# Minibinder substitutions against a Pseudomonas molybdopterin-dependent oxidoreductase

The target is a molybdopterin-dependent oxidoreductase from Pseudomonas, possibly a single domain of it.

Target sequence: MKRLALAALCTALPALGVAADASLHVYGAVQRELRLDLAALRQLPAQDSGKLAMVCQSGAQVGAEREYRGVRLSDVLDQAGLDMPGHQDARRSYVVARSSRDGYAVVFSWGELYNSEAGDDILVAYQKNGLALDPGEGPLALVSTSDLRSGPRHVKWLDGLEVVRLPRGPLATP

Starting binder: MTETEKKVLRILRRNARSLPPGWPRSEYREFLASSAESLGPDLSDEVKERLVSRAMEVVDAKR

All structures and binding outcomes here are computed, not measured.

## p.Ser35Asn + p.Ser38Gln

Both serines sit on binder helix 2, without lasting target contacts. The pair leaves predicted potency about the same. Asn35 only grazes target Trp110 and Asn115, and Gln38 finds no steady partner, so the longer side chains seem to add little. The starting design remains the parent.

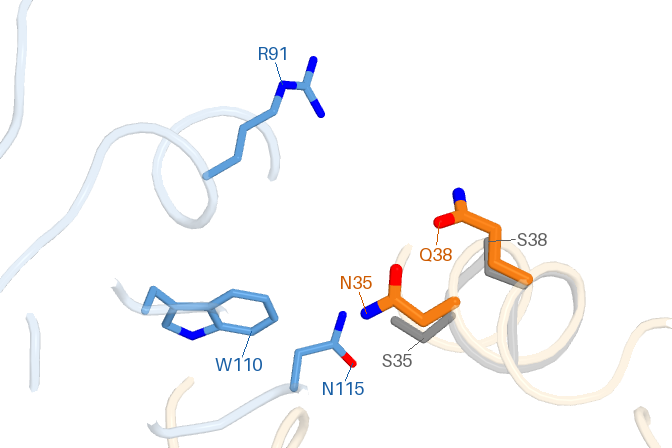
p.Ser35Asn + p.Ser38Gln near target Arg91, Trp110 and Asn115, with old side chains gray, new ones orange and target residues blue. Only one of the repeated predictions is pictured each time, with dashes for its possible hydrogen bonds; the description keeps to bonds found in a majority of the models.

## p.Arg17Met + p.Glu27Asp

Binder Arg17, on helix 1, forms a salt bridge with target Asp78, while Glu27, on helix 2, brushes target Gly86 and His87. The model says these substitutions weaken the interface. It cannot place the variant reliably. Losing the charge pair is a plausible cause, though Asp27 may contribute.

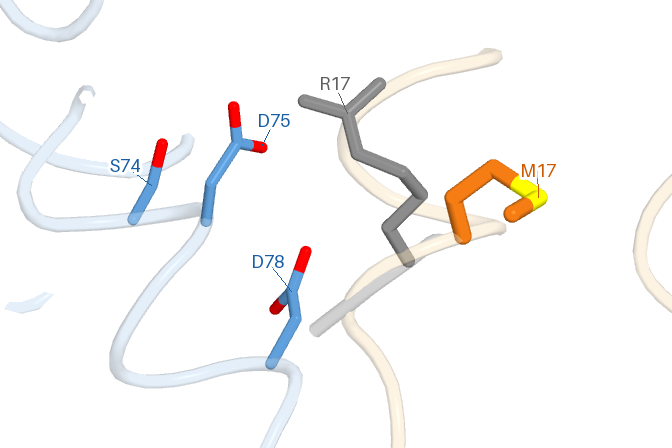
p.Arg17Met beside target Ser74, Asp75 and Asp78.

## p.Trp23His

Trp23, in a binder loop, hydrogen-bonds to the backbone of target Met84 and rests against Gly86 and His87. The prediction for histidine is impaired binding. The resulting pose is uncertain, but a smaller, more polar ring probably covers this target loop less well.

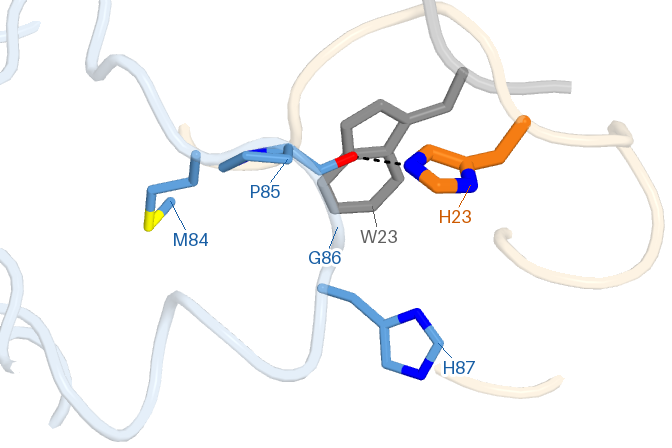
p.Trp23His with target Met84, Pro85, Gly86 and His87.

## p.Ser18Val + p.Pro20Ser

Binder Ser18, on helix 1, hydrogen-bonds to target Trp110 and touches both it and Tyr114. Pro20, in the following loop, leans on target Met84. The substitutions render the binder less potent in the model, with no dependable pose. Either the lost hydroxyl or the lost proline ring could be responsible.

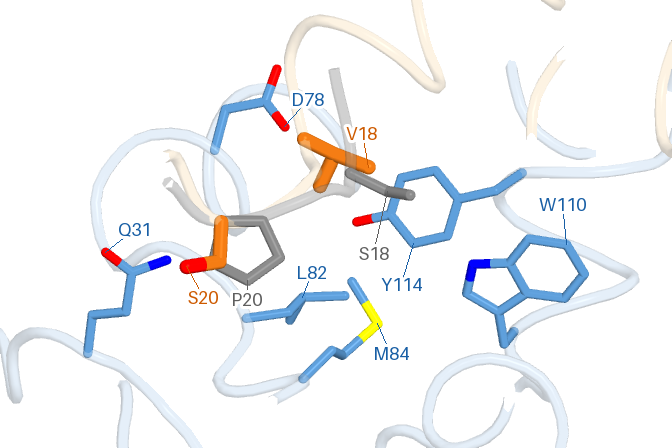
p.Ser18Val + p.Pro20Ser near target Met84, Trp110 and Tyr114.

## p.Trp23Leu + p.Ala61Glu

Binder Trp23 lies along target Met84, Gly86 and His87, whereas Ala61, on helix 3, has no stable target partner. The modelled interface weakens, and the binder's placement is unresolved. Leucine lacks the indole's flat face and hydrogen-bond donor, which may explain this, although Glu61 cannot be excluded.

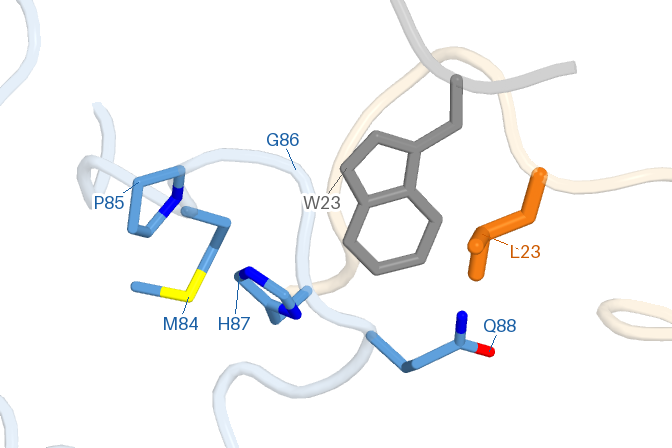
p.Trp23Leu against the target stretch from Met84 to Gln88.

## p.Asn15Val + p.Arg63Gln

Binder Asn15, on helix 1, touches target Trp110 and hydrogen-bonds to Asn115 and the Tyr114 backbone. The binder's terminal Arg63 makes no persistent target contact. Predicted binding improves greatly, and this variant becomes the parent.

Val15 nestles against target Trp110, Tyr114 and Asn115, while Gln63 stays unengaged. Binder Arg14 gains packing with target Ser74 and Gly119 and a hydrogen bond to the Tyr114 backbone. A compact nonpolar group likely suits this aromatic patch better than an amide, although neither substitution is tested alone.

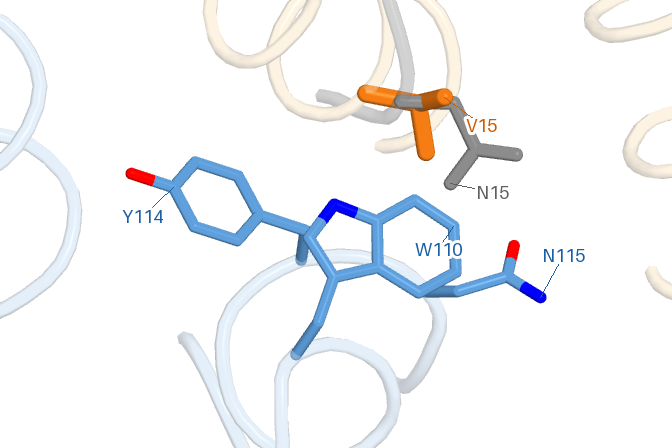
p.Asn15Val with target Trp110, Tyr114 and Asn115.

## p.Arg10Tyr + p.Arg17Tyr

On the new parent's helix 1, Arg10 forms a salt bridge with target Asp120, and Arg17 with target Asp75 and Asp78. The tyrosines make the binder far less potent by prediction. No trustworthy pose emerges. Neutral rings presumably cannot replace positive charges facing these aspartates, but each position's share is unknown.

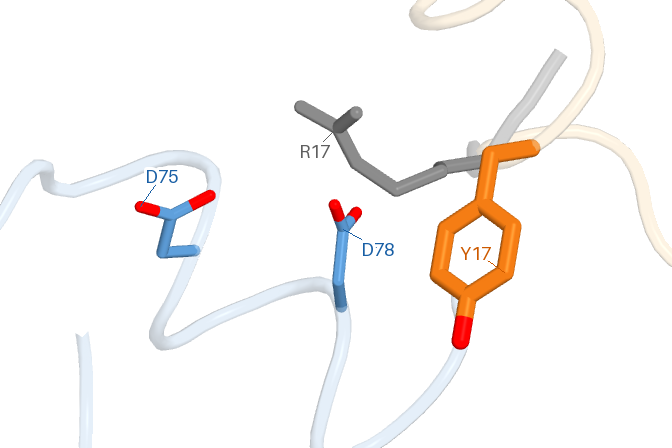
p.Arg17Tyr beside target Asp75 and Asp78.

## p.Arg10Phe + p.Val15Ile

Binder Arg10 pairs with target Asp120, and Val15 meets target Trp110, Tyr114 and Asn115. The model says this combination weakens the interface sharply.

Phe10 touches Asp120 without a salt bridge, and Ile15 keeps valine's partners. Binder Arg14 moves away from target Arg72 and Ser74, and binder Ser35 loses a hydrogen bond to target Asn115. The missing charge, crowding by the larger isoleucine, or both could be at work.

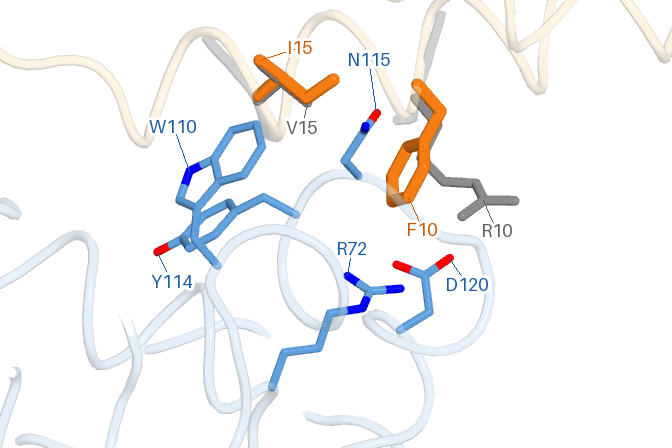
p.Arg10Phe + p.Val15Ile among target Arg72, Trp110, Tyr114, Asn115 and Asp120.

## p.Trp23Tyr

In this parent, Trp23 hydrogen-bonds to the target backbone at Met84 and Pro85 and covers Pro85 through His87. Computed binding is severely impaired with tyrosine.

Tyr23 hydrogen-bonds to the backbone of Pro85 and Gly86 but packs only against Gly86. Binder Leu19 and Pro20 now meet target His87, while binder Val15 loses target Tyr114 and binder Phe31 loses target Ala90. The smaller ring apparently changes how the binder sits.

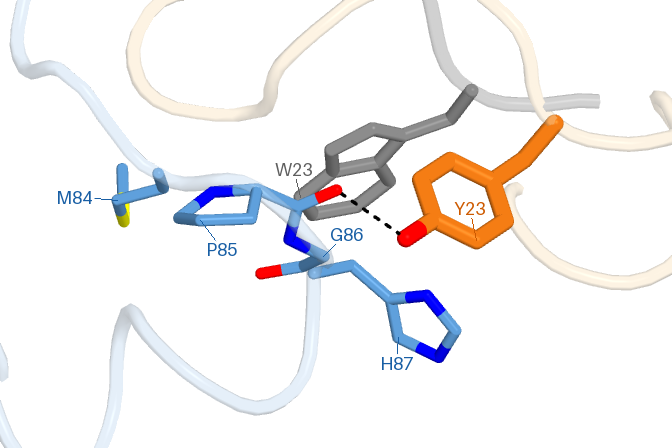
p.Trp23Tyr along the target stretch from Met84 to His87.

## p.Arg14Val

Binder Arg14, on helix 1, forms a salt bridge with target Asp120 and hydrogen-bonds to the backbone of Leu113, Tyr114 and Ser116. It also touches target Ser74, Tyr114 and Gly119, near the like-charged Arg72. Valine lowers predicted potency steeply and leaves the pose uncertain, probably because it lacks the reach, charge and donors for this network.

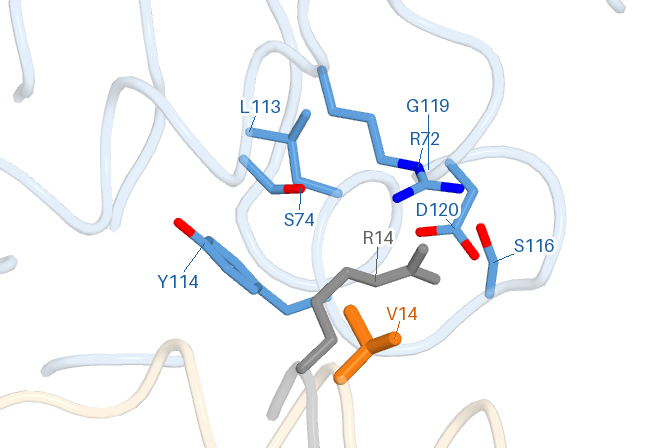
p.Arg14Val with target Arg72, Ser74, Leu113, Tyr114, Ser116, Gly119 and Asp120.

## p.Arg17Lys

Binder Arg17 bridges target Asp75 and Asp78. According to the model, lysine weakens the interface. Lys17 only just reaches Asp78, suggesting that charge alone is insufficient and that arginine's length and broad guanidinium group matter.

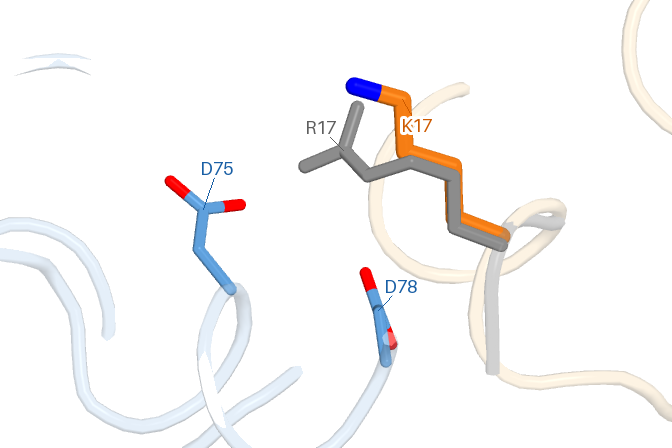
p.Arg17Lys near target Asp75 and Asp78.

## p.Arg10Lys + p.Ser18Val

Binder Arg10 pairs with target Asp120, while Ser18 hydrogen-bonds to target Trp110 and contacts Tyr114. The model returns heavily impaired binding, without a reliable placement. Both variants carrying Val18 fare poorly, hinting that the serine hydroxyl matters, but each includes another substitution.

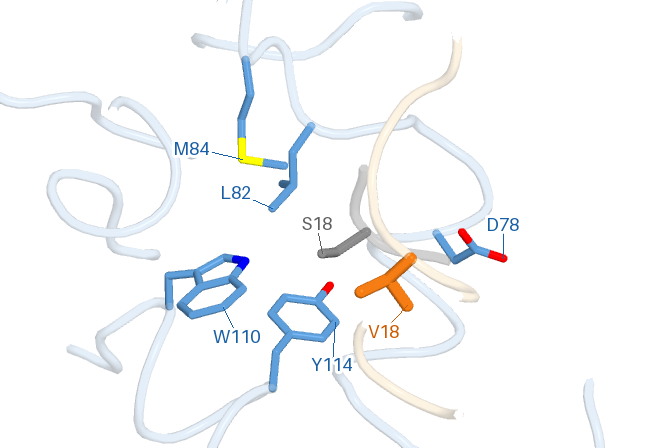
p.Ser18Val among target Asp78, Leu82, Met84, Trp110 and Tyr114.

## p.Ile11His

Binder Ile11, on helix 1, sits against target Asn115 and Glu117. Histidine is predicted to render the binder much less potent. The complex is too uncertain to read contacts from, though a flat, polar ring may fit poorly where the branched aliphatic chain lies.

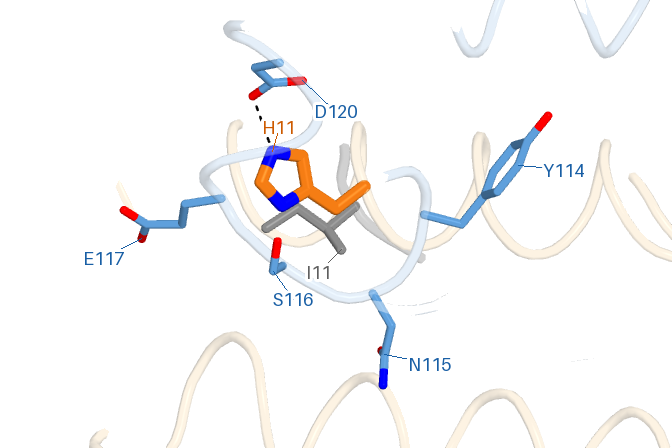
p.Ile11His beside target Tyr114, Asn115, Ser116, Glu117 and Asp120.

## p.Trp23Phe

Binder Trp23 spans target Met84 to His87, combining packing with hydrogen bonds to the backbone. The model says phenylalanine greatly weakens the interface.

Phe23 retains only Gly86. As with tyrosine, binder Leu19 meets target His87, while binder Val15 and Phe31 lose target Tyr114 and Ala90, respectively. Taken together, the replacements suggest that this site needs both the indole's size and its well-placed NH.

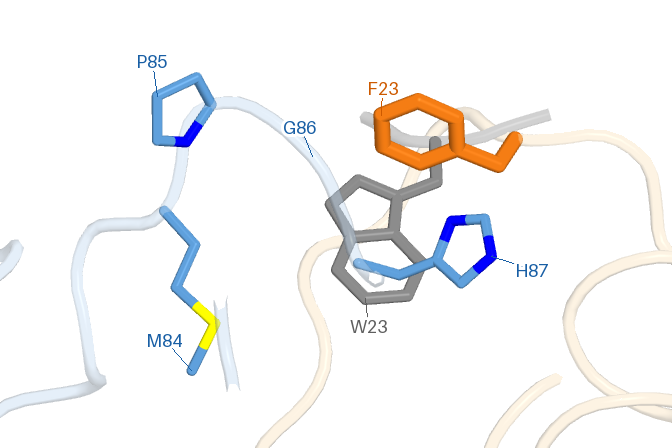
p.Trp23Phe with target Met84, Pro85, Gly86 and His87.

## p.Leu19Ala

Leu19, in the binder loop after helix 1, only skims target Met84. Predicted binding is much improved with alanine, and this variant becomes the parent.

Ala19 itself still hardly contacts Met84. However, binder Trp23 gains packing against Met84 and binder Glu27 hydrogen-bonds to the target His87 backbone, while binder Arg17 gives up target Asp75. Trimming the side chain may let the loop settle more snugly, so the benefit looks indirect.

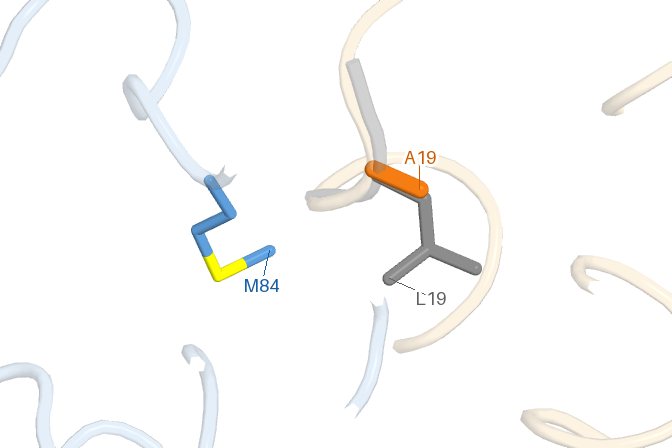
p.Leu19Ala next to target Met84.

## p.Pro20Arg

Binder Pro20 rests on target Met84. Arginine renders the binder far less potent in the model, and no clear pose results. A long, charged side chain likely sacrifices both the nonpolar contact and the loop stiffness that proline provides.

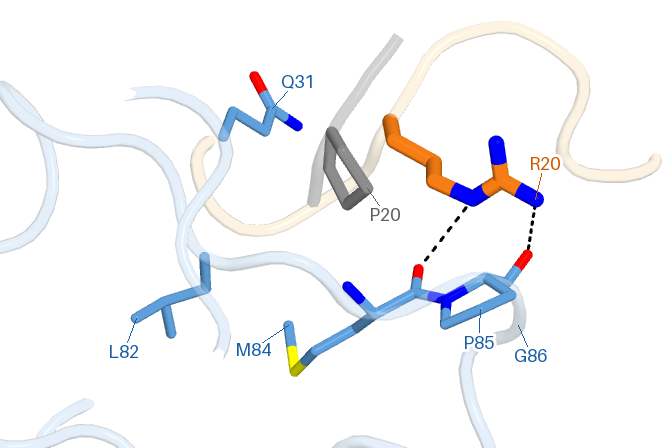
p.Pro20Arg near target Gln31, Leu82, Met84, Pro85 and Gly86.

## p.Glu30Gln

Binder Glu30, on helix 2, makes glancing contact with target His87. The model says glutamine leaves the interface essentially intact. Gln30 is equally peripheral, so the charge seems unimportant here, and the parent is retained.

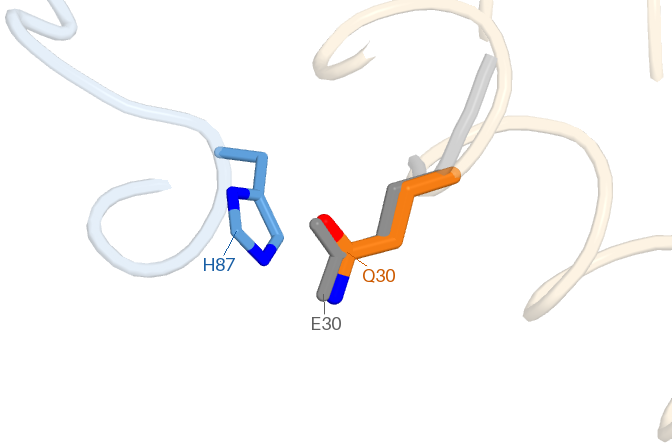
p.Glu30Gln beside target His87.

## The resulting design and what the target wants

The best design carries p.Asn15Val + p.Leu19Ala + p.Arg63Gln. It is predicted to bind far better than the start, with a confidently modelled interface.

Final binder: MTETEKKVLRILRRVARSAPPGWPRSEYREFLASSAESLGPDLSDEVKERLVSRAMEVVDAKQ

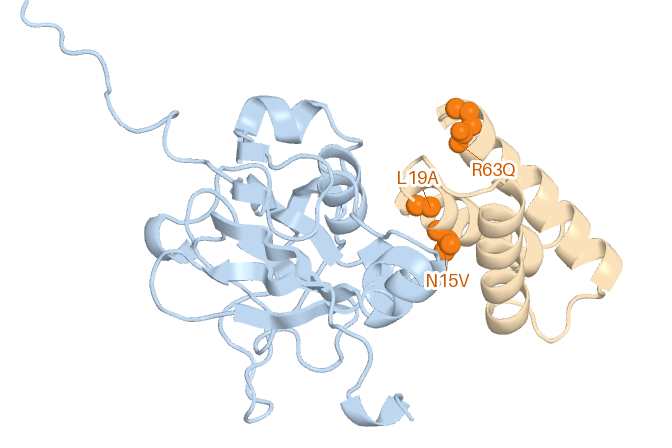
The final complex, with the target pale blue, the binder pale orange and side chains that differ from the start as orange spheres.

On binder helix 1, the predictions favor positive charges facing the target's acidic residues: Arg10 and Arg14 at Asp120, and Arg17 at Asp78, where lysine falls short. Arg14 also ties into the target backbone. Between these charges, they favor aliphatic Ile11 and compact Val15 around target Asn115, with small, polar Ser18 bonding to target Trp110.

In the binder loop, they favor a small residue at 19, proline at 20 and tryptophan at 23, facing target Met84 to His87. Binder Lys7, Glu27, Phe31 and Ser35 also make contacts, though no variant isolates their value. Positions 30 and 38 appear to tolerate glutamine.

The predictions argue against removing the interface arginines, putting histidine at 11 or arginine at 20, and shrinking Trp23, even to another aromatic.